Mutating a minibinder against a heavy metal transport/detoxification protein

The starting design was a helical minibinder of 82 residues, set against a heavy metal transport/detoxification protein from Bacteroidota. Binding was never measured; all the structures and outcomes described here were computed.

The target, possibly one domain of the full protein, had the sequence: METVKFKTNIKCMGCVAKVSAGMNELVGENNWEVDVTSTEKTLTVIKQDGITKEDVVAAVNAAGFKAEA

The binder began as: SNEELEDAGVTLATLERLIRRSARRQRRYARRVGMSEDEFIHMMRDVARVFVEQGRAGRMARFLREHRPPDPVRSLQRLIRS

This is the structural model for those sequences.
Amino acid sequence: METVKFKTNIKCMGCVAKVSAGMNELVGENNWEVDVTSTEKTLTVIKQDGITKEDVVAAVNAAGFKAEA
Amino acid sequence: SNEELEDAGVTLATLERLIRRSARRQRRYARRVGMSEDEFIHMMRDVARVFVEQGRAGRMARFLREHRPPDPVRSLQRLIRS
Repeated sequence: METVKFKTNIKCMGCVAKVSAGMNELVGENNWEVDVTSTEKTLTVIKQDGITKEDVVAAVNAAGFKAEA
Repeated sequence: SNEELEDAGVTLATLERLIRRSARRQRRYARRVGMSEDEFIHMMRDVARVFVEQGRAGRMARFLREHRPPDPVRSLQRLIRS
């Protein structure tokens, strides 16, 4: 499975909860994960046809956070 | 649905009680990863507030009542995503 990684400011599990509705809708609940313990707060997304890096950034921004591929 | 009715009956006070019980059960895990009991409780409260706002308090209560070894932080993220 190919993945795409984003640097984020999603720094806590409450933050993950806030972004989850948009991420689930965009890519599906089993197709993303955030490592809140890493320095970069890495969001890993399973690559999917028809979903761009810009779509992911927009979903994260809509929840009030930042993402950079 | 039965899930929605179950969620409507769970308050923040109920979740607070369950969080404190869960923190006592997970003291060995928290020490192993360098997290104080207070930090563990704070993390769980933050998620609980969001779940209440989303109408998902019952799911949080079920998670807290059930044992989820060995990694409660990873299990919590799976719950959040579900």

Two binder helices met the target. From helix 3, M43 and V47 lay against target M13, V50 rested on target A17 and K18, and Q54 hydrogen-bonded to the backbone of A17. From helix 5, L76, Q77 and I80 also gathered around target M13, with Q77 reaching target V16 and I80 covering both V16 and A17. Binder Q77 hydrogen-bonded to the backbone of target V34, and binder R74 formed a salt bridge with target E33. Binder R81 leaned on target W32, hydrogen-bonded to that residue's backbone, and used its own backbone to bond to target N24.

1. The predicted effect of R81L on binding was a loss. Leucine cannot make the side-chain hydrogen bonds of arginine, and the variant could not be placed reliably on the target. Losing the bond to the backbone of target W32 may have contributed, but without a dependable structure the cause remained uncertain.

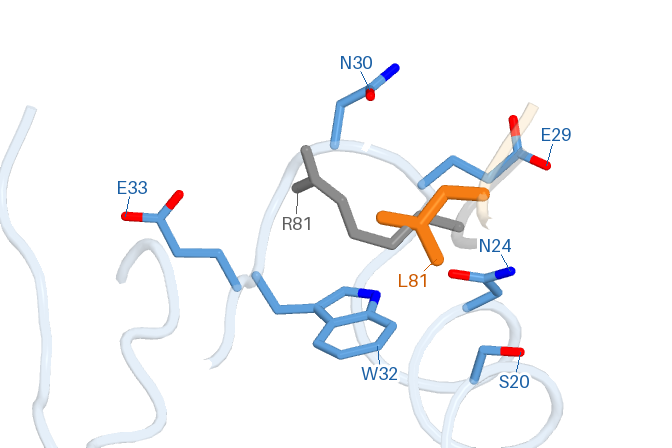
R81L is shown near target S20, N24, E29, N30, W32 and E33, with the old side chain in gray, the new one in orange and target residues in blue. The close-ups each come from a single predicted structure, whose polar contacts are dashed; only those that persist from model to model count as bonds in the text.

2. The next variant carried R74Y, and the computed verdict was neutral for binding. The salt bridge to target E33 disappeared, and tyrosine found no lasting contact in its place. The ion pair therefore seemed to contribute little in this design, as is common when water competes for both charges. R74 was retained.

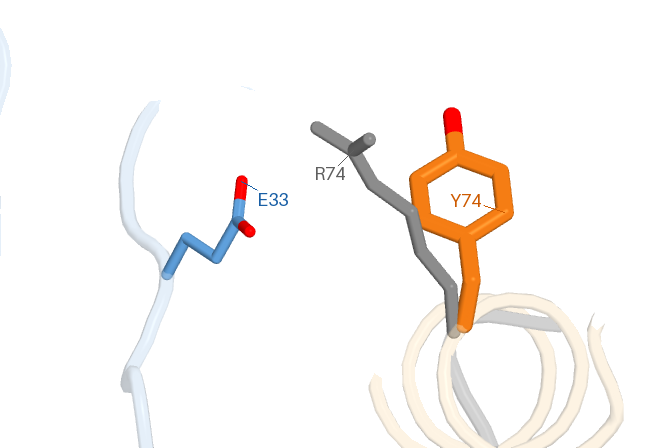
R74Y is shown beside target E33.

3. Against the starting design, R81P was predicted to give a poorer binder. No trustworthy arrangement of the complex emerged to replace the one in which arginine had engaged target N24 and W32. Proline lacks an amide hydrogen and restricts the backbone, so it may have distorted the end of helix 5 as well as removing the arginine side chain.

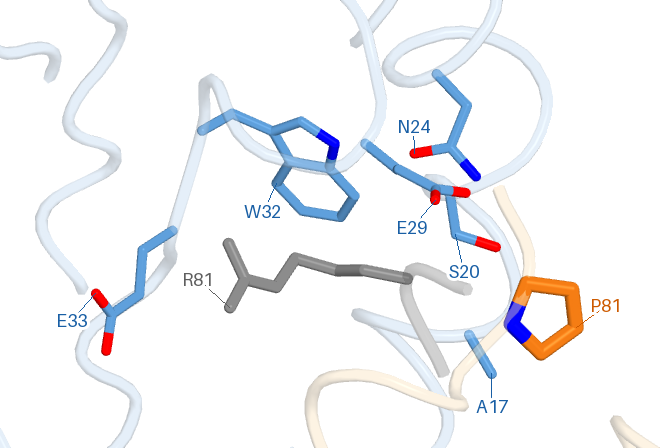
The R81P variant is laid onto the earlier design's pose, with target A17, S20, N24, E29, W32 and E33.

4. With M43P and L76V together, the binder was expected to hold the target more loosely. Both original residues had touched target M13, and the variant's position on the target was uncertain. Proline could have disrupted helix 3, while the shorter valine could have left a gap beside the target methionine. Their effects could not be separated.

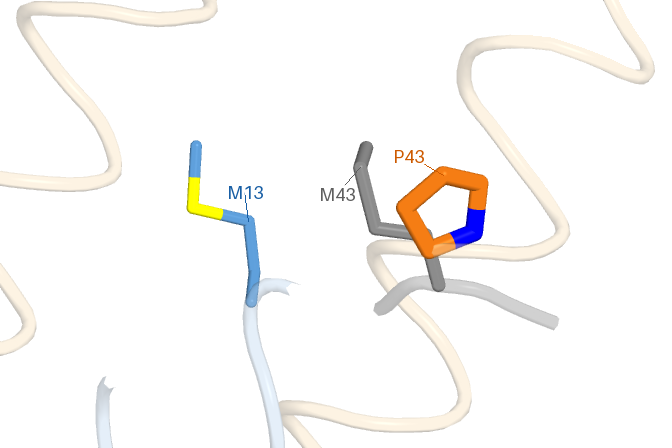
M43P, one of the two mutations, is shown beside target M13.

5. In short, I80M with S82L was predicted to worsen binding. Binder I80 had covered target M13, V16 and A17, whereas the terminal S82 had only grazed target E29. The variant gave no dependable complex. Exchanging a well-seated isoleucine for flexible methionine was a plausible cause, but neither mutation was tested alone.

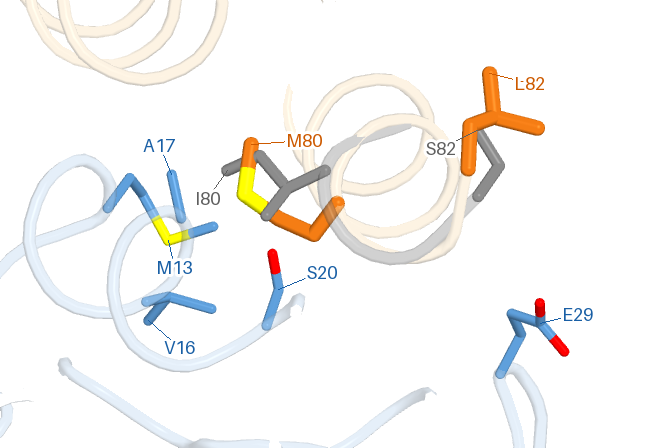
I80M and S82L are shown with target M13, V16, A17, S20 and E29.

6. The binding prediction for R81N was no change. Asparagine reproduced the interactions of arginine: the backbone hydrogen bond to target N24, the bond to the backbone of target W32, and the packing against W32. Neither a positive charge nor a long side chain appeared necessary here. The starting design remained the best design so far.

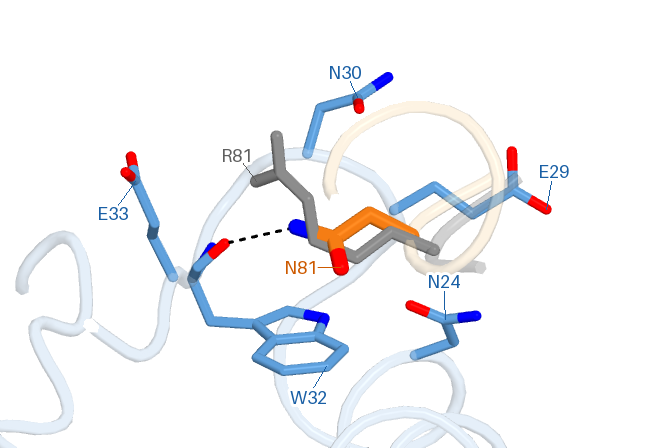
R81N is shown with target N24, E29, N30, W32 and E33.

7. For the variant V73M, the modelled verdict was neutral for binding. Valine had only brushed target M13, and the longer methionine settled against it. The added contact brought no evident benefit, perhaps because ordering a flexible side chain offset the extra packing, and the mutation was not kept.

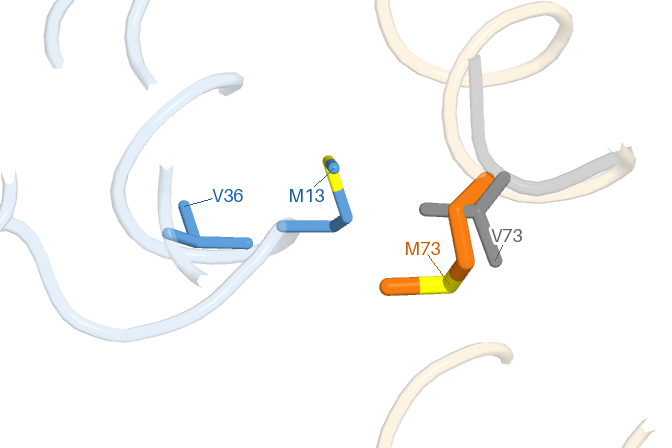
V73M is shown with target M13 and V36.

8. Compared with the starting design, L76N was predicted to make the binder poorer. Leucine had supplied part of the nonpolar surface around target M13, and with asparagine no convincing placement was found. A polar amide is a poor partner for methionine, and asparagine also favors helices less than leucine does. Either property could have accounted for the result.

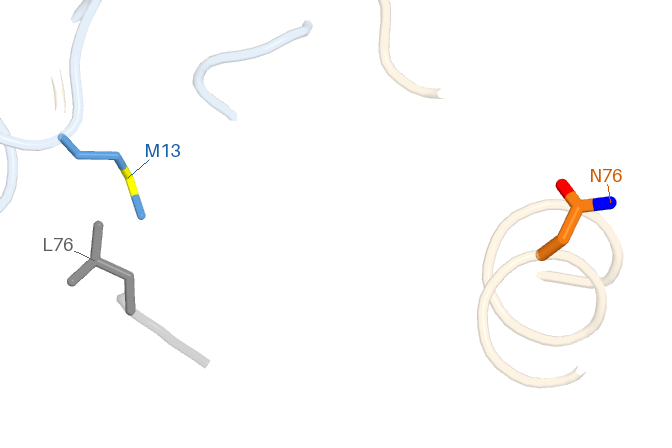
The L76N variant is laid onto the earlier design's pose, beside target M13.

9. With R81I, the binder was predicted to hold the target far more tightly. Isoleucine gave up the hydrogen bond to the backbone of target W32, kept its own backbone bond to target N24, and nestled against target V16, E29 and W32. The whole binder shifted: its M35 reached target T37, its M43 and L76 left target M13, and its V50 drew back from target A17. Since leucine had fared worse here and asparagine had been tolerated, hydrophobicity alone was not the explanation. The shape of isoleucine, which branches close to the backbone, probably suited the new seating. This variant became the best design so far.

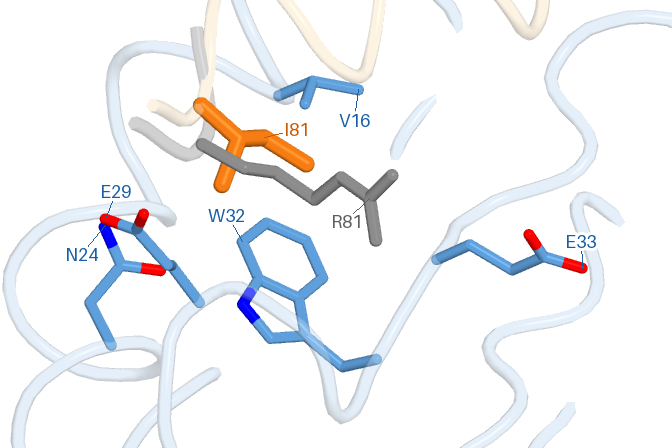
R81I is shown with target V16, N24, E29, W32 and E33.

10. The computed call for P69G, made on the R81I design, was a loss of binding. Neither residue at this loop position made steady contact with the target, yet binder M35 lost its contact with target T37. Glycine allows much more backbone motion than proline, so a loosened loop may have held the helices less precisely. P69 stayed.

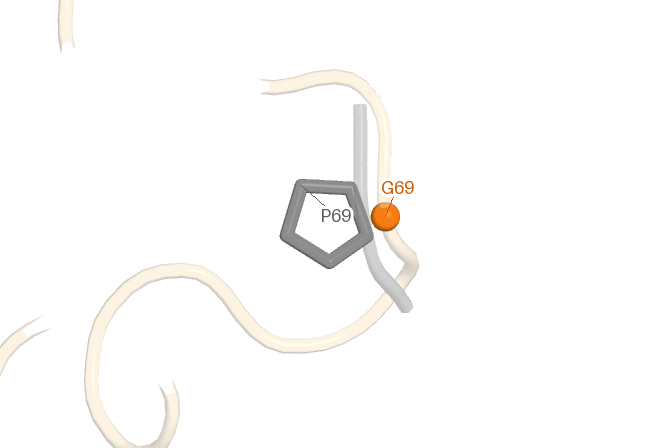
P69G is shown with no target residue close enough to be drawn.

11. The next variant combined M43I and Q77K, and was predicted to be strongly destabilizing for binding. In the best design so far, M43 lay against target T37, while Q77 touched target M13 and V16 and hydrogen-bonded to the backbone of target V34. The variant could not be positioned with any certainty. Lysine may have put a charge where a neutral amide had fitted, although the isoleucine could have shared the blame.

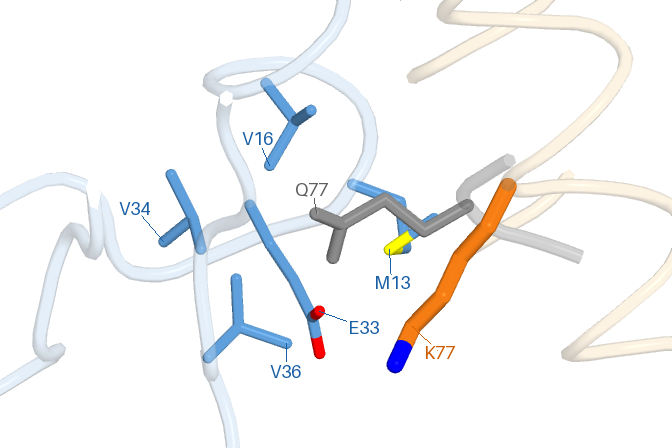
Q77K, one of the two mutations, is shown with target M13, V16, E33, V34 and V36.

12. Against the best design so far, H42E was predicted to leave binding unchanged. Neither histidine nor glutamate at this helix 3 position had a persistent partner on the target, which was consistent with the new charge being tolerated. The variant was set aside.

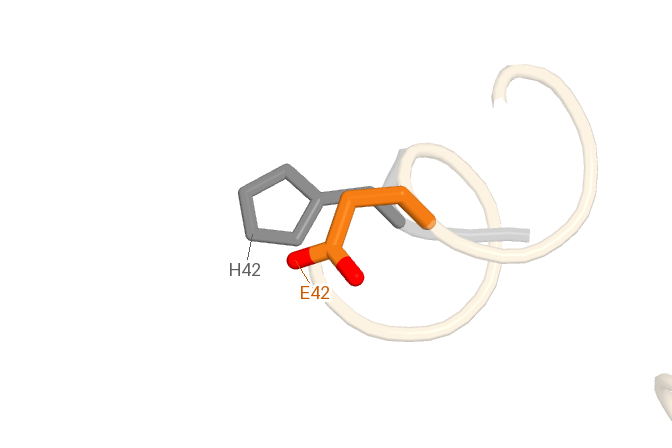
H42E is shown with no target residue near enough to appear.

13. When H42E was paired with M60F, the binder was expected to bind more tightly. Neither position engaged the target steadily, before or after. Because H42E alone had been neutral, the comparison pointed to M60F, by itself or in concert with the glutamate. The rigid ring in helix 4 may have improved packing within the binder, but the interface contacts offered no explanation. Both mutations joined R81I in the best design so far.

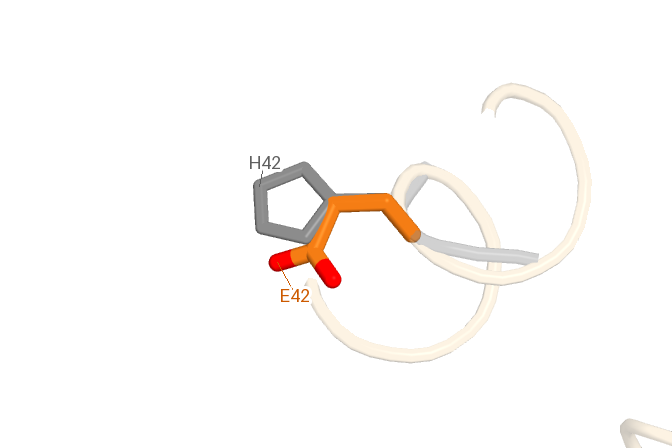
H42E is shown in the variant that also carried M60F, with no target residue within drawing range.

14. The prediction for V33E with M43E was, in brief, much worse binding. Binder V33 had rested on target T37, which its replacement scarcely reached. Binder M43 had skimmed target V36 and T37, whereas the new E43 lay against target C12 and M13 and hydrogen-bonded to the M13 backbone. The binder moved, restoring contacts of its V50 with target A17 and K18 and of its L76 with target M13. In exchange, binder R74 lost its salt bridge to target E33, and binder R78 lost its hydrogen bonds to the backbones of target E29 and W32. The new contacts apparently did not repay the loss of the earlier seating, though neither glutamate could be singled out.

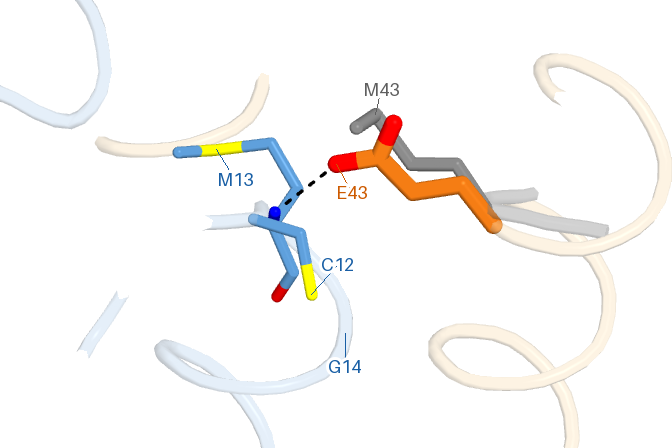
M43E is shown with target C12, M13 and G14, with the old binder laid onto the new pose.

15. The modelled effect of V50A on binding was a loss. Valine had made only glancing contact with target M13, G14 and A17, and alanine maintained none. Even this light covering may have been useful, or the larger side chain may have supported the binder's own fold. V50 was retained.

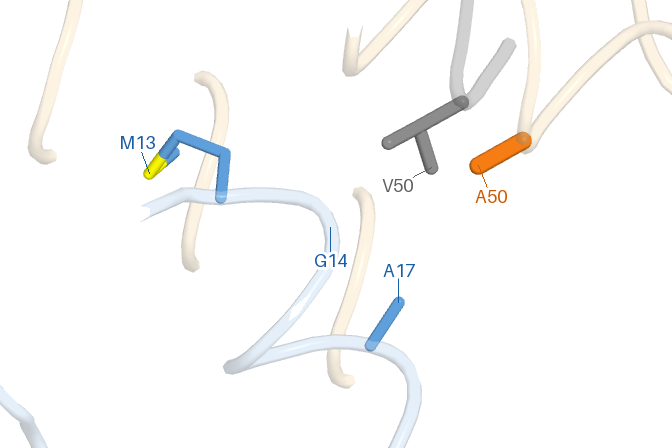
V50A is shown with target M13, G14 and A17.

16. For the mutation S22Y, the computed verdict was stabilizing for binding. Neither serine nor tyrosine at this helix 2 position had a lasting contact with the target, so the interface did not explain the gain. The aromatic ring might have braced the binder internally. S22Y was carried forward into the best design so far.

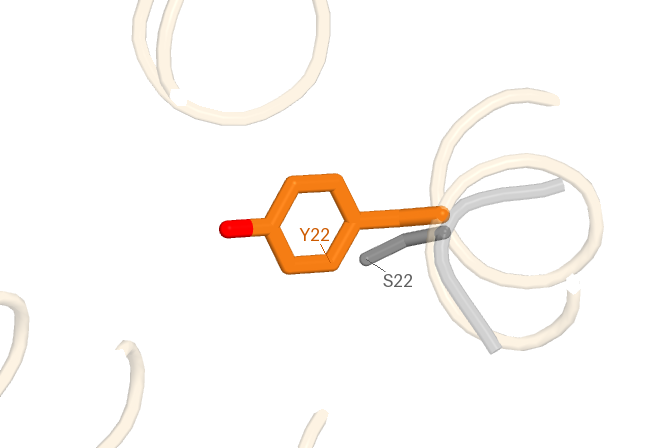
S22Y is shown with no target residue close enough to be drawn.

17. Relative to that design, I80E was predicted to give a far poorer binder. Glutamate still lay against target M13 and A17, as isoleucine had, and added a hydrogen bond to the A17 backbone. Nearby, binder I81 traded target E29 for target S20, and binder V73 lost its contact with target M13. The likely cost was stripping water from a carboxylate to place it on a nonpolar patch, which a hydrogen bond seldom repays.

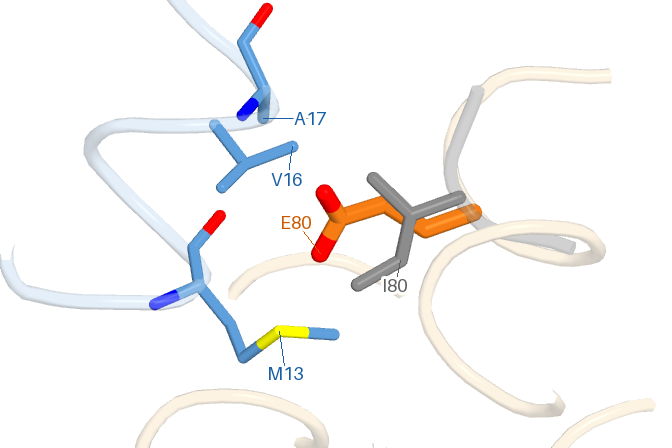
I80E is shown with target M13, V16 and A17.

18. As for Y29Q, the binder was expected to hold the target more loosely. The helix 2 tyrosine had just reached target T37, and glutamine made no stable contact. Binder V73 left target M13, while binder M43 regained it and binder V50 regained target A17. These scattered changes suggested that the ring had helped to position the binder's helices. The mutation was not kept.

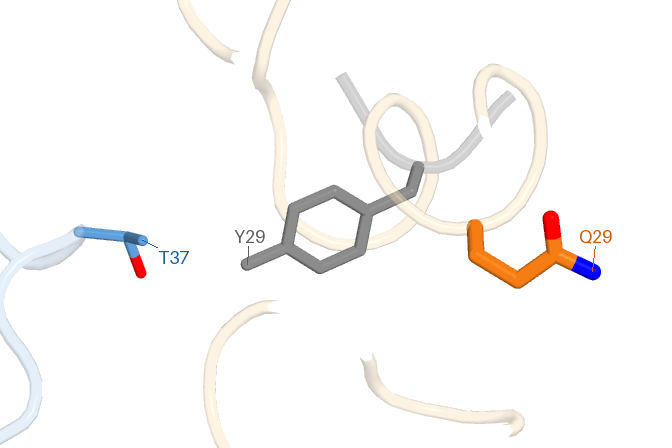
Y29Q is shown beside target T37.

The best design overall carried S22Y, H42E, M60F and R81I: SNEELEDAGVTLATLERLIRRYARRQRRYARRVGMSEDEFIEMMRDVARVFVEQGRAGRFARFLREHRPPDPVRSLQRLIIS

It was predicted to bind far better than the starting design, and its interface was modelled with confidence.

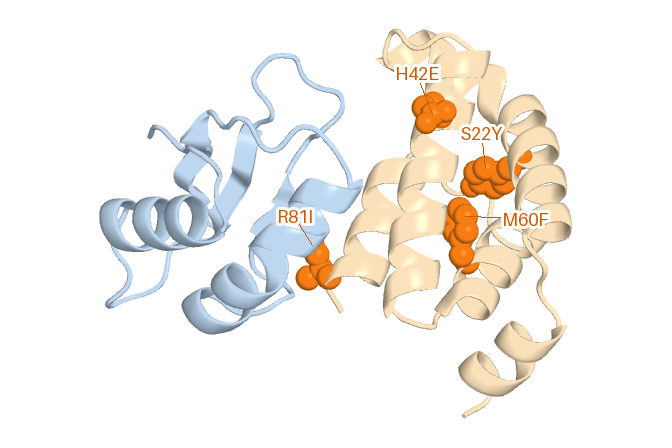
The whole final complex is shown with the target in pale blue, the binder in pale orange and the side chains that differ from the start as orange spheres.

Taken together, the predictions favored a binder that covered target M13, V16 and A17 with uncharged side chains, mostly from helix 5. Binder V47, V73, Q77 and I80 surrounded target M13, with isoleucine preferred at position 80 and the glutamine at 77 also bonding to the backbone of target V34. At binder position 81, isoleucine gave the largest predicted gain, fitting against target V16, E29 and W32 while its backbone bonded to target N24. Arginine and asparagine served less well there, and leucine and proline worse still. At the margins, binder V33 met target T37, and binder R74 and R78 paired with target E33, although R74 had been dispensable at the start. Away from the main contacts, the predictions favored aromatic residues at binder positions 22, 29 and 60 (the last tested only alongside E42), valine at 50 and proline at 69.

The predictions argued against a charge at binder position 80 and, in the starting design, against asparagine at 76. Glutamates at 33 and 43, lysine at 77 and proline at 43 also appeared best avoided, though each was tested only as part of a pair. Extra contacts did not by themselves improve predicted binding, which seemed to depend more on side chains whose shape and polarity matched the target surface.